# Minibinder design against a hemerythrin-like domain-containing protein

The target was a hemerythrin-like domain-containing protein from Pseudomonadota.

Target sequence: MAATDARLINWDDNLTTGVADMDEQHRILVNTLNEANLSLTDETSFEVLEQITRDLLSYALYHFETEEQLMQDSNYAEARPQEAETHLQQHRSFSAKVVEVRNQIKAGNRIPRDDLLSFLNNWLVNHILNTDKKLGAFLTSR

Starting binder: MSARFRRLKRIFRSFYRKFLAIVAGDREFAAELRRLYARVASLSDEERYYRASERLFRRFFALLDRYRRKNQ

Folding the sequences together gives this model.
Amino acid sequence: MAATDARLINWDDNLTTGVADMDEQHRILVNTLNEANLSLTDETSFEVLEQITRDLLSYALYHFETEEQLMQDSNYAEARPQEAETHLQQHRSFSAKVVEVRNQIKAGNRIPRDDLLSFLNNWLVNHILNTDKKLGAFLTSR
Amino acid sequence: MSARFRRLKRIFRSFYRKFLAIVAGDREFAAELRRLYARVASLSDEERYYRASERLFRRFFALLDRYRRKNQ
């Protein structure tokens, strides 16, 4: 398997929010997603890919709890109500997608690997750049 | 133990088992992965577990990166 046959997220300073717990957890998500894209053969690797992807989604939900606690502790919704609403909506929309994917797997339906990984890559990068960094800027400006 | 702590432990254990399956064909890499996991798995304090698991995730990924380079 070629090391570059899937899209990889290159970590750079643009992804850094300035909040240590967020940045550390974002690095874990990026590294996990990159590993899912890199490490697999078609037979055994597909089963491991689905299991790692499920673990990635579970960790993402854990990560959302971290961010939502930071939002509560800082009164983000009172200070930035529109940004807070958008942030929560993105977490809920992603969580609903996780449930949908898990239901498809439980029903025995196959999820196209490249489509799932592409969705996760794009979602993660866009969420960090457009939404998490706003929370990070708020938390570090106080 | 909080529900959040129980969830984190389940997630980390599941990651560990999947990473072990990736490197299972190489005894030395598998042994190193088991040793790294054992250090985290023995922690009963949520804050220490959380911080240890984040640091060891990075070591897990570094280990997988080394494994992949060796087995290219």

All structures, and all judgments of whether a mutation helped, hurt or preserved binding, were computed rather than measured.

## Round 1: R7K/R58N/R68W

The R7K/R58N/R68W variant lost much predicted binding strength against the starting design. The binder's R7, R58 and R68 had formed salt bridges with target E65, E24 and E35, respectively, and only lysine kept the positive charge. The variant could not be placed reliably on the target, and no single mutation could be blamed.

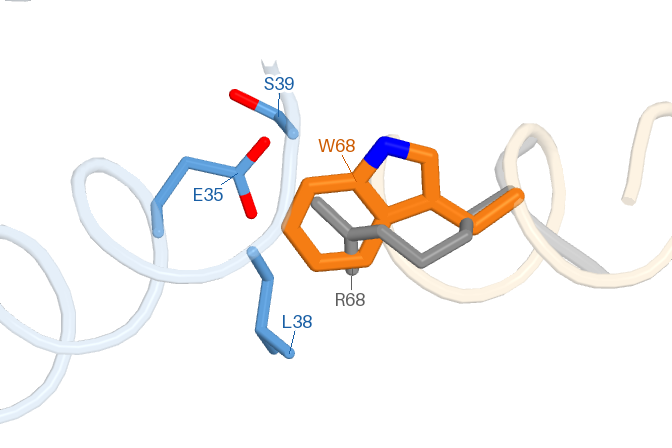
R68W near target E35, L38 and S39, overlaid on the earlier pose, with the old side chain gray, the new one orange and target residues blue. Here and below, any dashes link polar atoms that lie close in one sampled model; the text follows the consensus of the predictions, so the two can differ.

## Round 2: I11L

I11L rendered the binder less potent in the prediction. Binder I11, on helix 1, had rested against target S58 and Y59, while the leucine variant had no dependable pose. Both side chains are hydrophobic and equal in size, so isoleucine's branching close to the backbone may have fitted better.

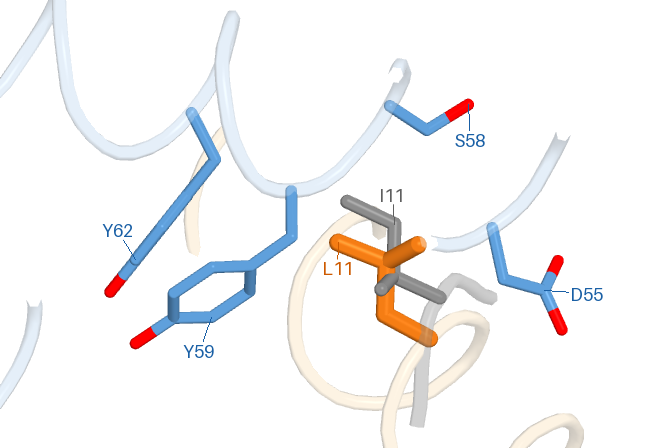
I11L beside target S58, Y59 and Y62.

## Round 3: R4V

R4V was evaluated and predicted to bind far more weakly than the working design. Binder R4 had formed a salt bridge with target E65, hydrogen-bonded to T66 and the Y62 backbone, and lain along Y62 and E65. Valine lacks the necessary reach, charge and donors, which probably explained why no convincing complex emerged.

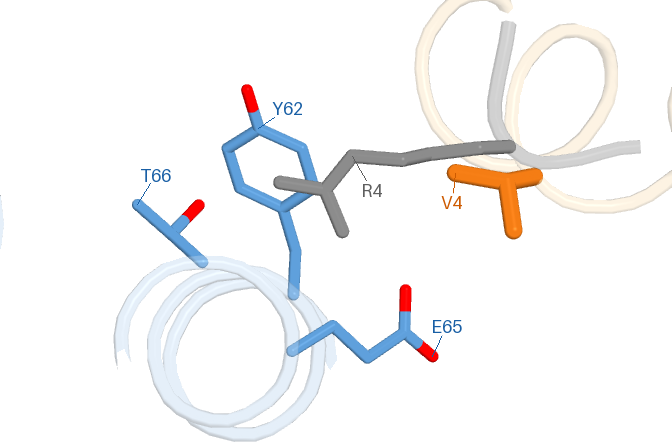
R4V beside target Y62, E65 and T66.

## Round 4: R7Y/F15R/F61T

With R7Y/F15R/F61T, affinity was expected to fall steeply. Binder R7 had paired with target E65, F15 had touched T32 and D55, and F61 had covered N31 and T32. A salt bridge and both phenyl rings went together, leaving the binding mode uncertain and the cause unassigned.

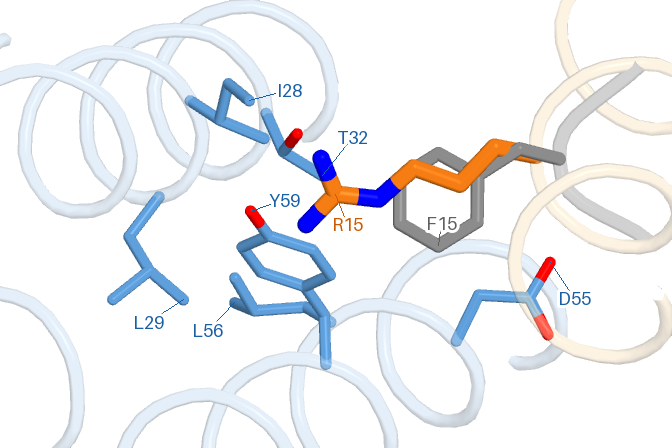
F15R overlaid on the earlier pose, near target T32, D55 and Y59.

## Round 5: R58N

The R58N variant, built from the working design, was the stronger predicted binder and was carried forward. Binder R58, on helix 3, gave up its salt bridge with target E24, and the asparagine only grazed I28 and N31. Elsewhere, binder F57 gained contact with target Y59, while binder R68 lost contact with L38. The shorter side chain may have let the helix settle differently. Evidently R58N alone had not caused the loss in round 1.

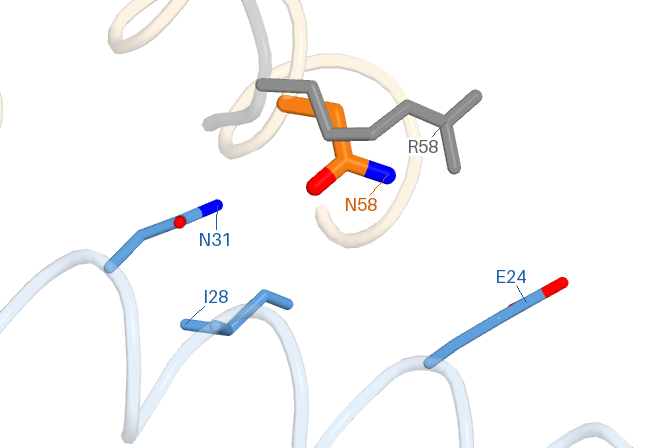
R58N beside target E24, I28 and N31.

## Round 6: L8W

The L8W mutant looked like a large step backward in the modelling. Binder L8 had touched target Y62, and tryptophan reached Y59 too. Binder K18 gained contact with target Q51 and binder N58 hydrogen-bonded to N31, but binder F57 lost its hold on Y59. The bulky indole may have disturbed the fit around the target's tyrosines.

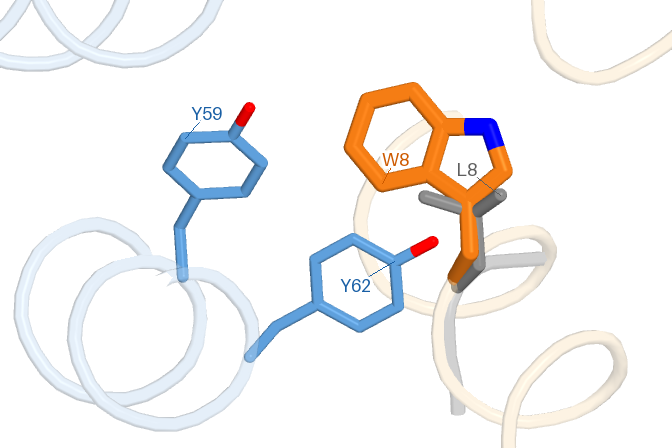
L8W beside target Y59 and Y62.

## Round 7: F61E

The modelled interaction of F61E was far weaker than that of the working design. Binder F61, on helix 3, had lain across target N31, T32 and E35. Glutamate removed that broad nonpolar face and would put a negative charge near E35, either of which could explain the lack of a trustworthy pose.

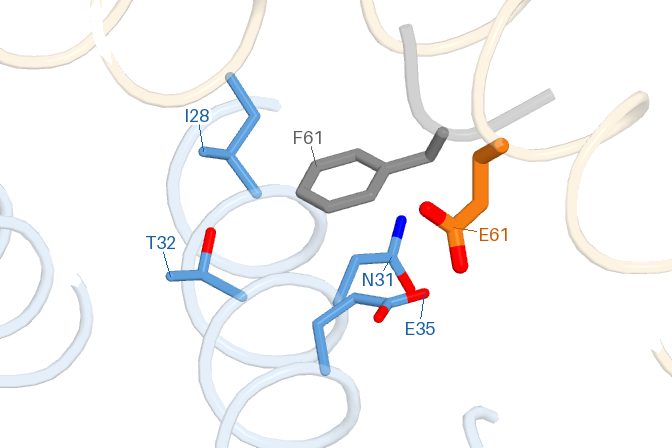
F61E beside target N31, T32 and E35.

## Round 8: R4W/F15H/R51Y

R4W/F15H/R51Y made the binder much less potent by prediction, with no settled position on the target. Binder R4 had bonded to target Y62, E65 and T66, F15 had met T32 and D55, and R51 had formed a salt bridge with D21. Given round 3, losing R4 might have sufficed, but the mutations were not separated.

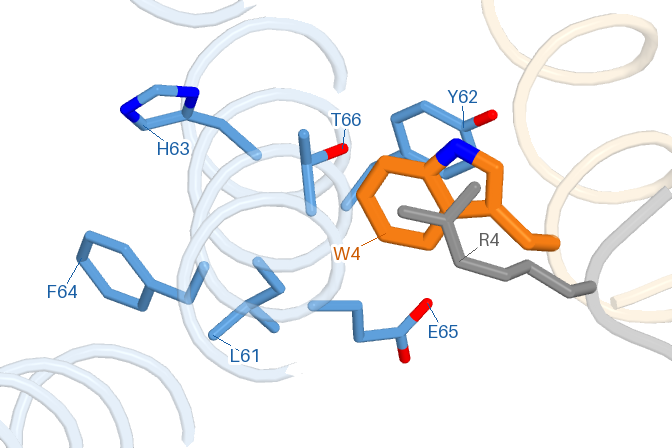
R4W overlaid on the earlier pose, near target Y62, E65 and T66.

## Round 9: E54R

On evaluation, E54R was predicted to bind more weakly than the working design. Binder E54, on helix 3, had sat near the like charges of target D21 and E24. Arginine turned these into salt bridges but lost glutamate's hydrogen bond to Q25 and its contact with I28. Binder F57 also left target Y59. Those losses apparently outweighed the better charge match.

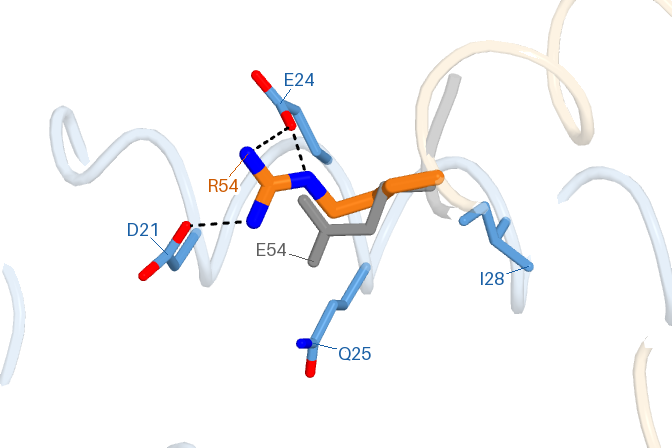
E54R beside target D21, E24, Q25 and I28.

## Round 10: R4H

Predicted affinity dropped sharply with R4H, and the complex could not be modelled with confidence. Histidine can hydrogen-bond, but it is shorter than arginine and mostly neutral. Like valine, it probably could not pair with target E65 while also reaching Y62 and T66.

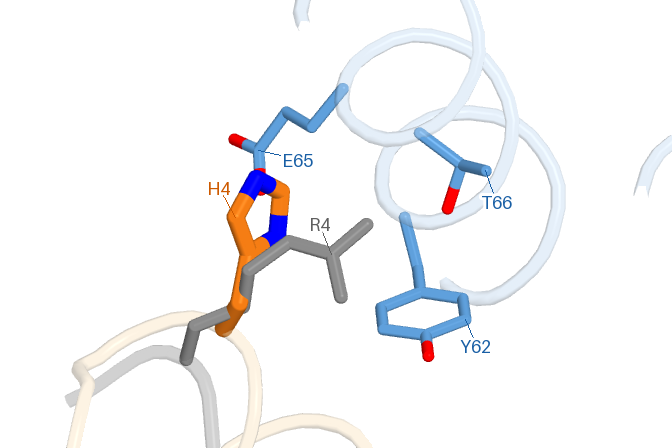
R4H beside target Y62, E65 and T66.

## Round 11: F61T

Made from the working design, F61T was by far the weaker predicted binder. Threonine kept contact with target N31 but lost T32 and E35. Binder F12 gained contact with target Y59, while binder F57 lost it and binder R4 no longer lay against E65. The smaller side chain seemed to unsettle even distant parts of the interface.

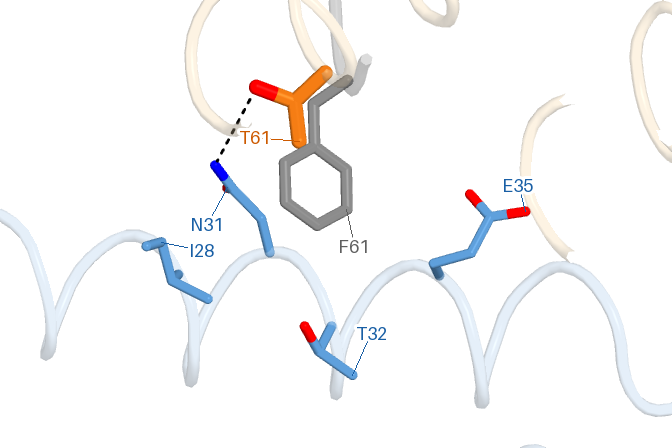
F61T beside target N31, T32 and E35.

## Round 12: E54W/F57N/L64N

Computationally, E54W/F57N/L64N looked like a major setback. On helix 3, binder E54 had contacted target Q25 and I28, F57 had bridged I28 and Y59, and L64 had touched E35. Swapping hydrophobic residues for asparagines plausibly weakened the packing, but the pose was unreliable and tryptophan's part remained unknown.

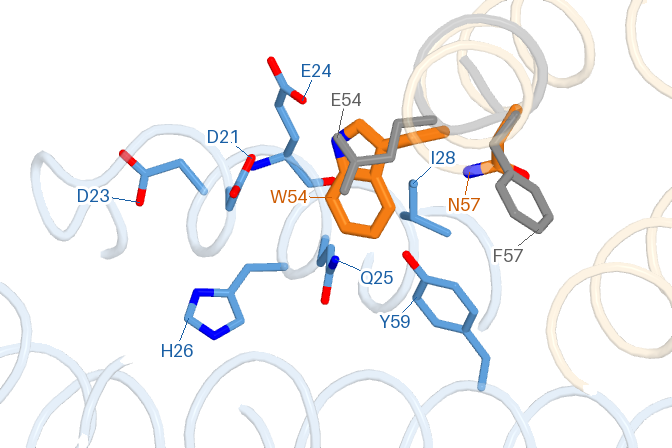
E54W and F57N overlaid on the earlier pose, near target E24, Q25, I28 and Y59.

## Round 13: R68Y

The R68Y interaction lost a great deal of predicted strength and yielded no credible pose. Binder R68, near the end of helix 3, had formed a salt bridge with target E35, which neutral tyrosine cannot do. Round 1 had also put an aromatic here, so lost charge or added ring bulk may have hurt both variants.

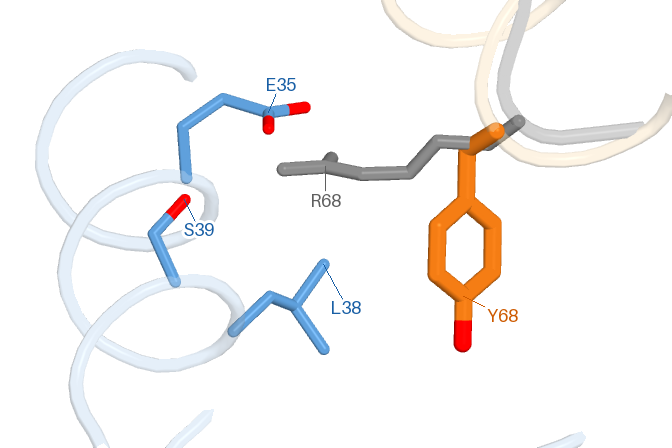
R68Y overlaid on the earlier pose, near target E35, L38 and S39.

## Round 14: F61A

F61A left the binder far less potent in the calculation. Alanine only brushed target N31 and E35 and lost T32, and binder R4 again ceased to lie against target E65. Together with the glutamate and threonine results, this suggested that the site needed a large nonpolar side chain.

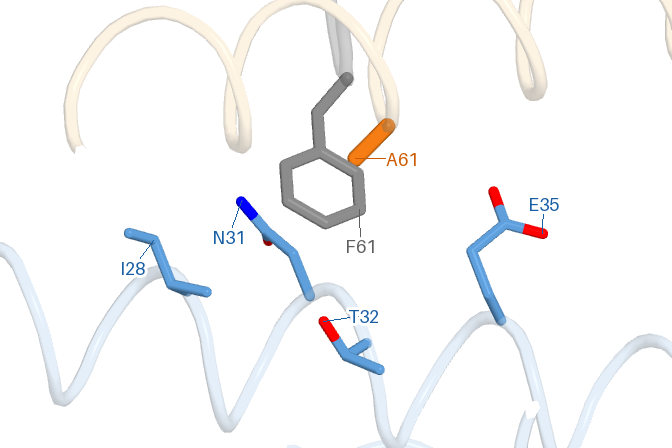
F61A beside target N31, T32 and E35.

## Round 15: R7K/E54Y/L64E

R7K/E54Y/L64E was predicted to bind more strongly and became the working design. Binder K7 kept the salt bridge with target E65 and also lay against it. Binder Y54 shed the repulsion from target D21 and E24, lost the Q25 hydrogen bond, and rested on E24 and I28. Binder E64 still touched target E35 despite their like charges, while binder Y50 traded contact with target Y62 for a hydrogen bond to E24.

Unlike arginine in round 9, tyrosine relieved the charge clash while keeping I28 covered. That was a plausible source of the gain, although none of these mutations was tested alone.

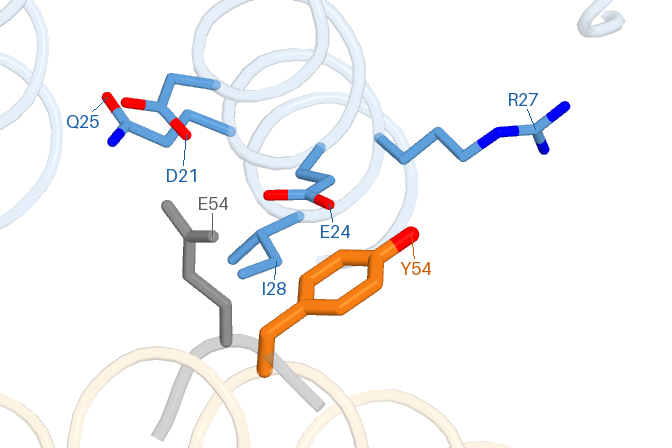
E54Y beside target D21, E24, Q25 and I28.

## Round 16: K18R

With K18R, predicted affinity rose, and the mutation was kept. Binder K18, on helix 1, had made only glancing contact with target Q51 and D55. Arginine formed salt bridges with E35 and D55 and nestled against Q51, I52 and D55, probably because its broad guanidinium group could span both acids. Binder K7 also gained contact with target Y62, and binder F19 met target E35 as binder F61 left it.

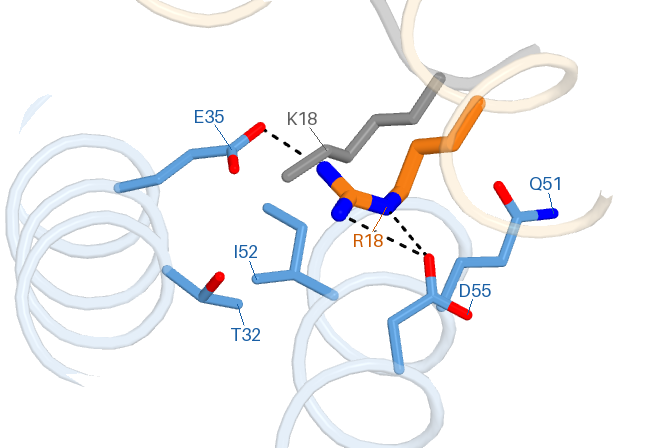
K18R beside target E35, Q51, I52 and D55.

## Round 17: R27P/E64L/D65R

The R27P/E64L/D65R variant was predicted to be neither stronger nor weaker, so the working design stayed. Binder positions 27, on helix 2, and 65, on helix 3, made no lasting target contact before or after. Binder L64 touched target E35 without glutamate's repulsion. Binder S14 gained a hydrogen bond to target R54 and binder F61 regained E35, but binder K7 lost Y62, so small effects may have cancelled.

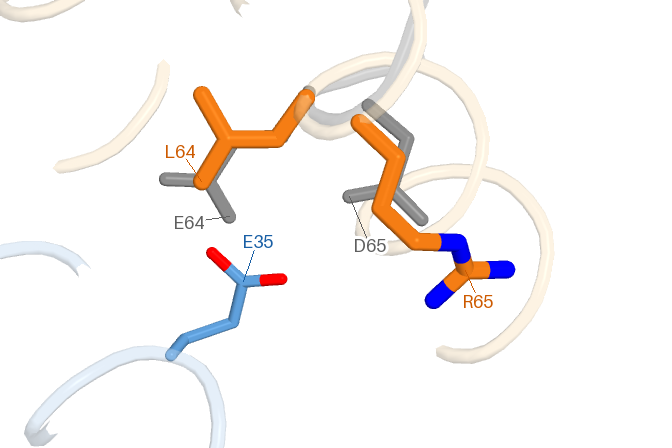
E64L and D65R, with target E35.

## Round 18: D65R

D65R alone looked like a wash in the prediction and was not kept. Neither side chain engaged the target steadily, which probably explained why reversing the charge mattered so little.

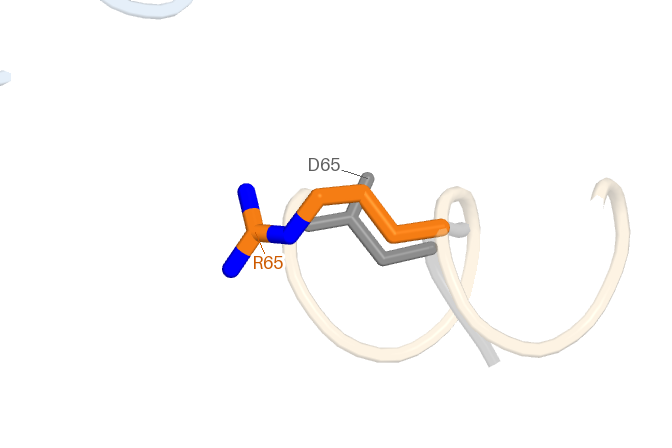
D65R, with no target residue close enough to draw.

## Final design and what the target favored

The best design came from round 16 and carried R7K/K18R/E54Y/R58N/L64E. It was predicted to bind far better than the start, with a confidently modelled interface.

Final binder: MSARFRKLKRIFRSFYRRFLAIVAGDREFAAELRRLYARVASLSDEERYYRASYRLFNRFFALEDRYRRKNQ

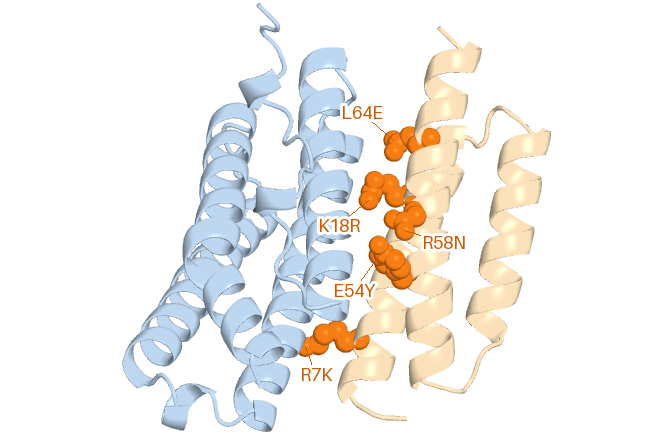
The final complex, with the target pale blue, the binder pale orange and side chains that differ from the start as orange spheres.

The predictions favored positive charges on binder helix 1: arginine at 4 for target Y62, E65 and T66, lysine or arginine at 7 for E65, and arginine at 18 for E35 and D55. Between them, they favored closely fitting hydrophobic residues, leucine at 8 and isoleucine at 11, against target Y62 and its neighbors. Binder F15 also lay on target T32, D55 and Y59, though it was never mutated alone.

On helix 3, the predictions favored phenylalanine at 61 over target N31 and T32, and asparagine rather than arginine at 58. Binder Y54 and F57 covering target I28, and R51 pairing with D21 and E24, belonged to the best design but were not validated individually. Arginine was preferred to tyrosine at binder position 68, although it made no steady contact in the final model. Binder positions 27, 64 and 65 appeared tolerant.

The predictions argued against replacing binder R4, putting tryptophan at 8, leucine at 11 or an aromatic at 68, and shrinking or charging F61. They also argued against gaining salt bridges at the expense of packing around target I28 and Y59.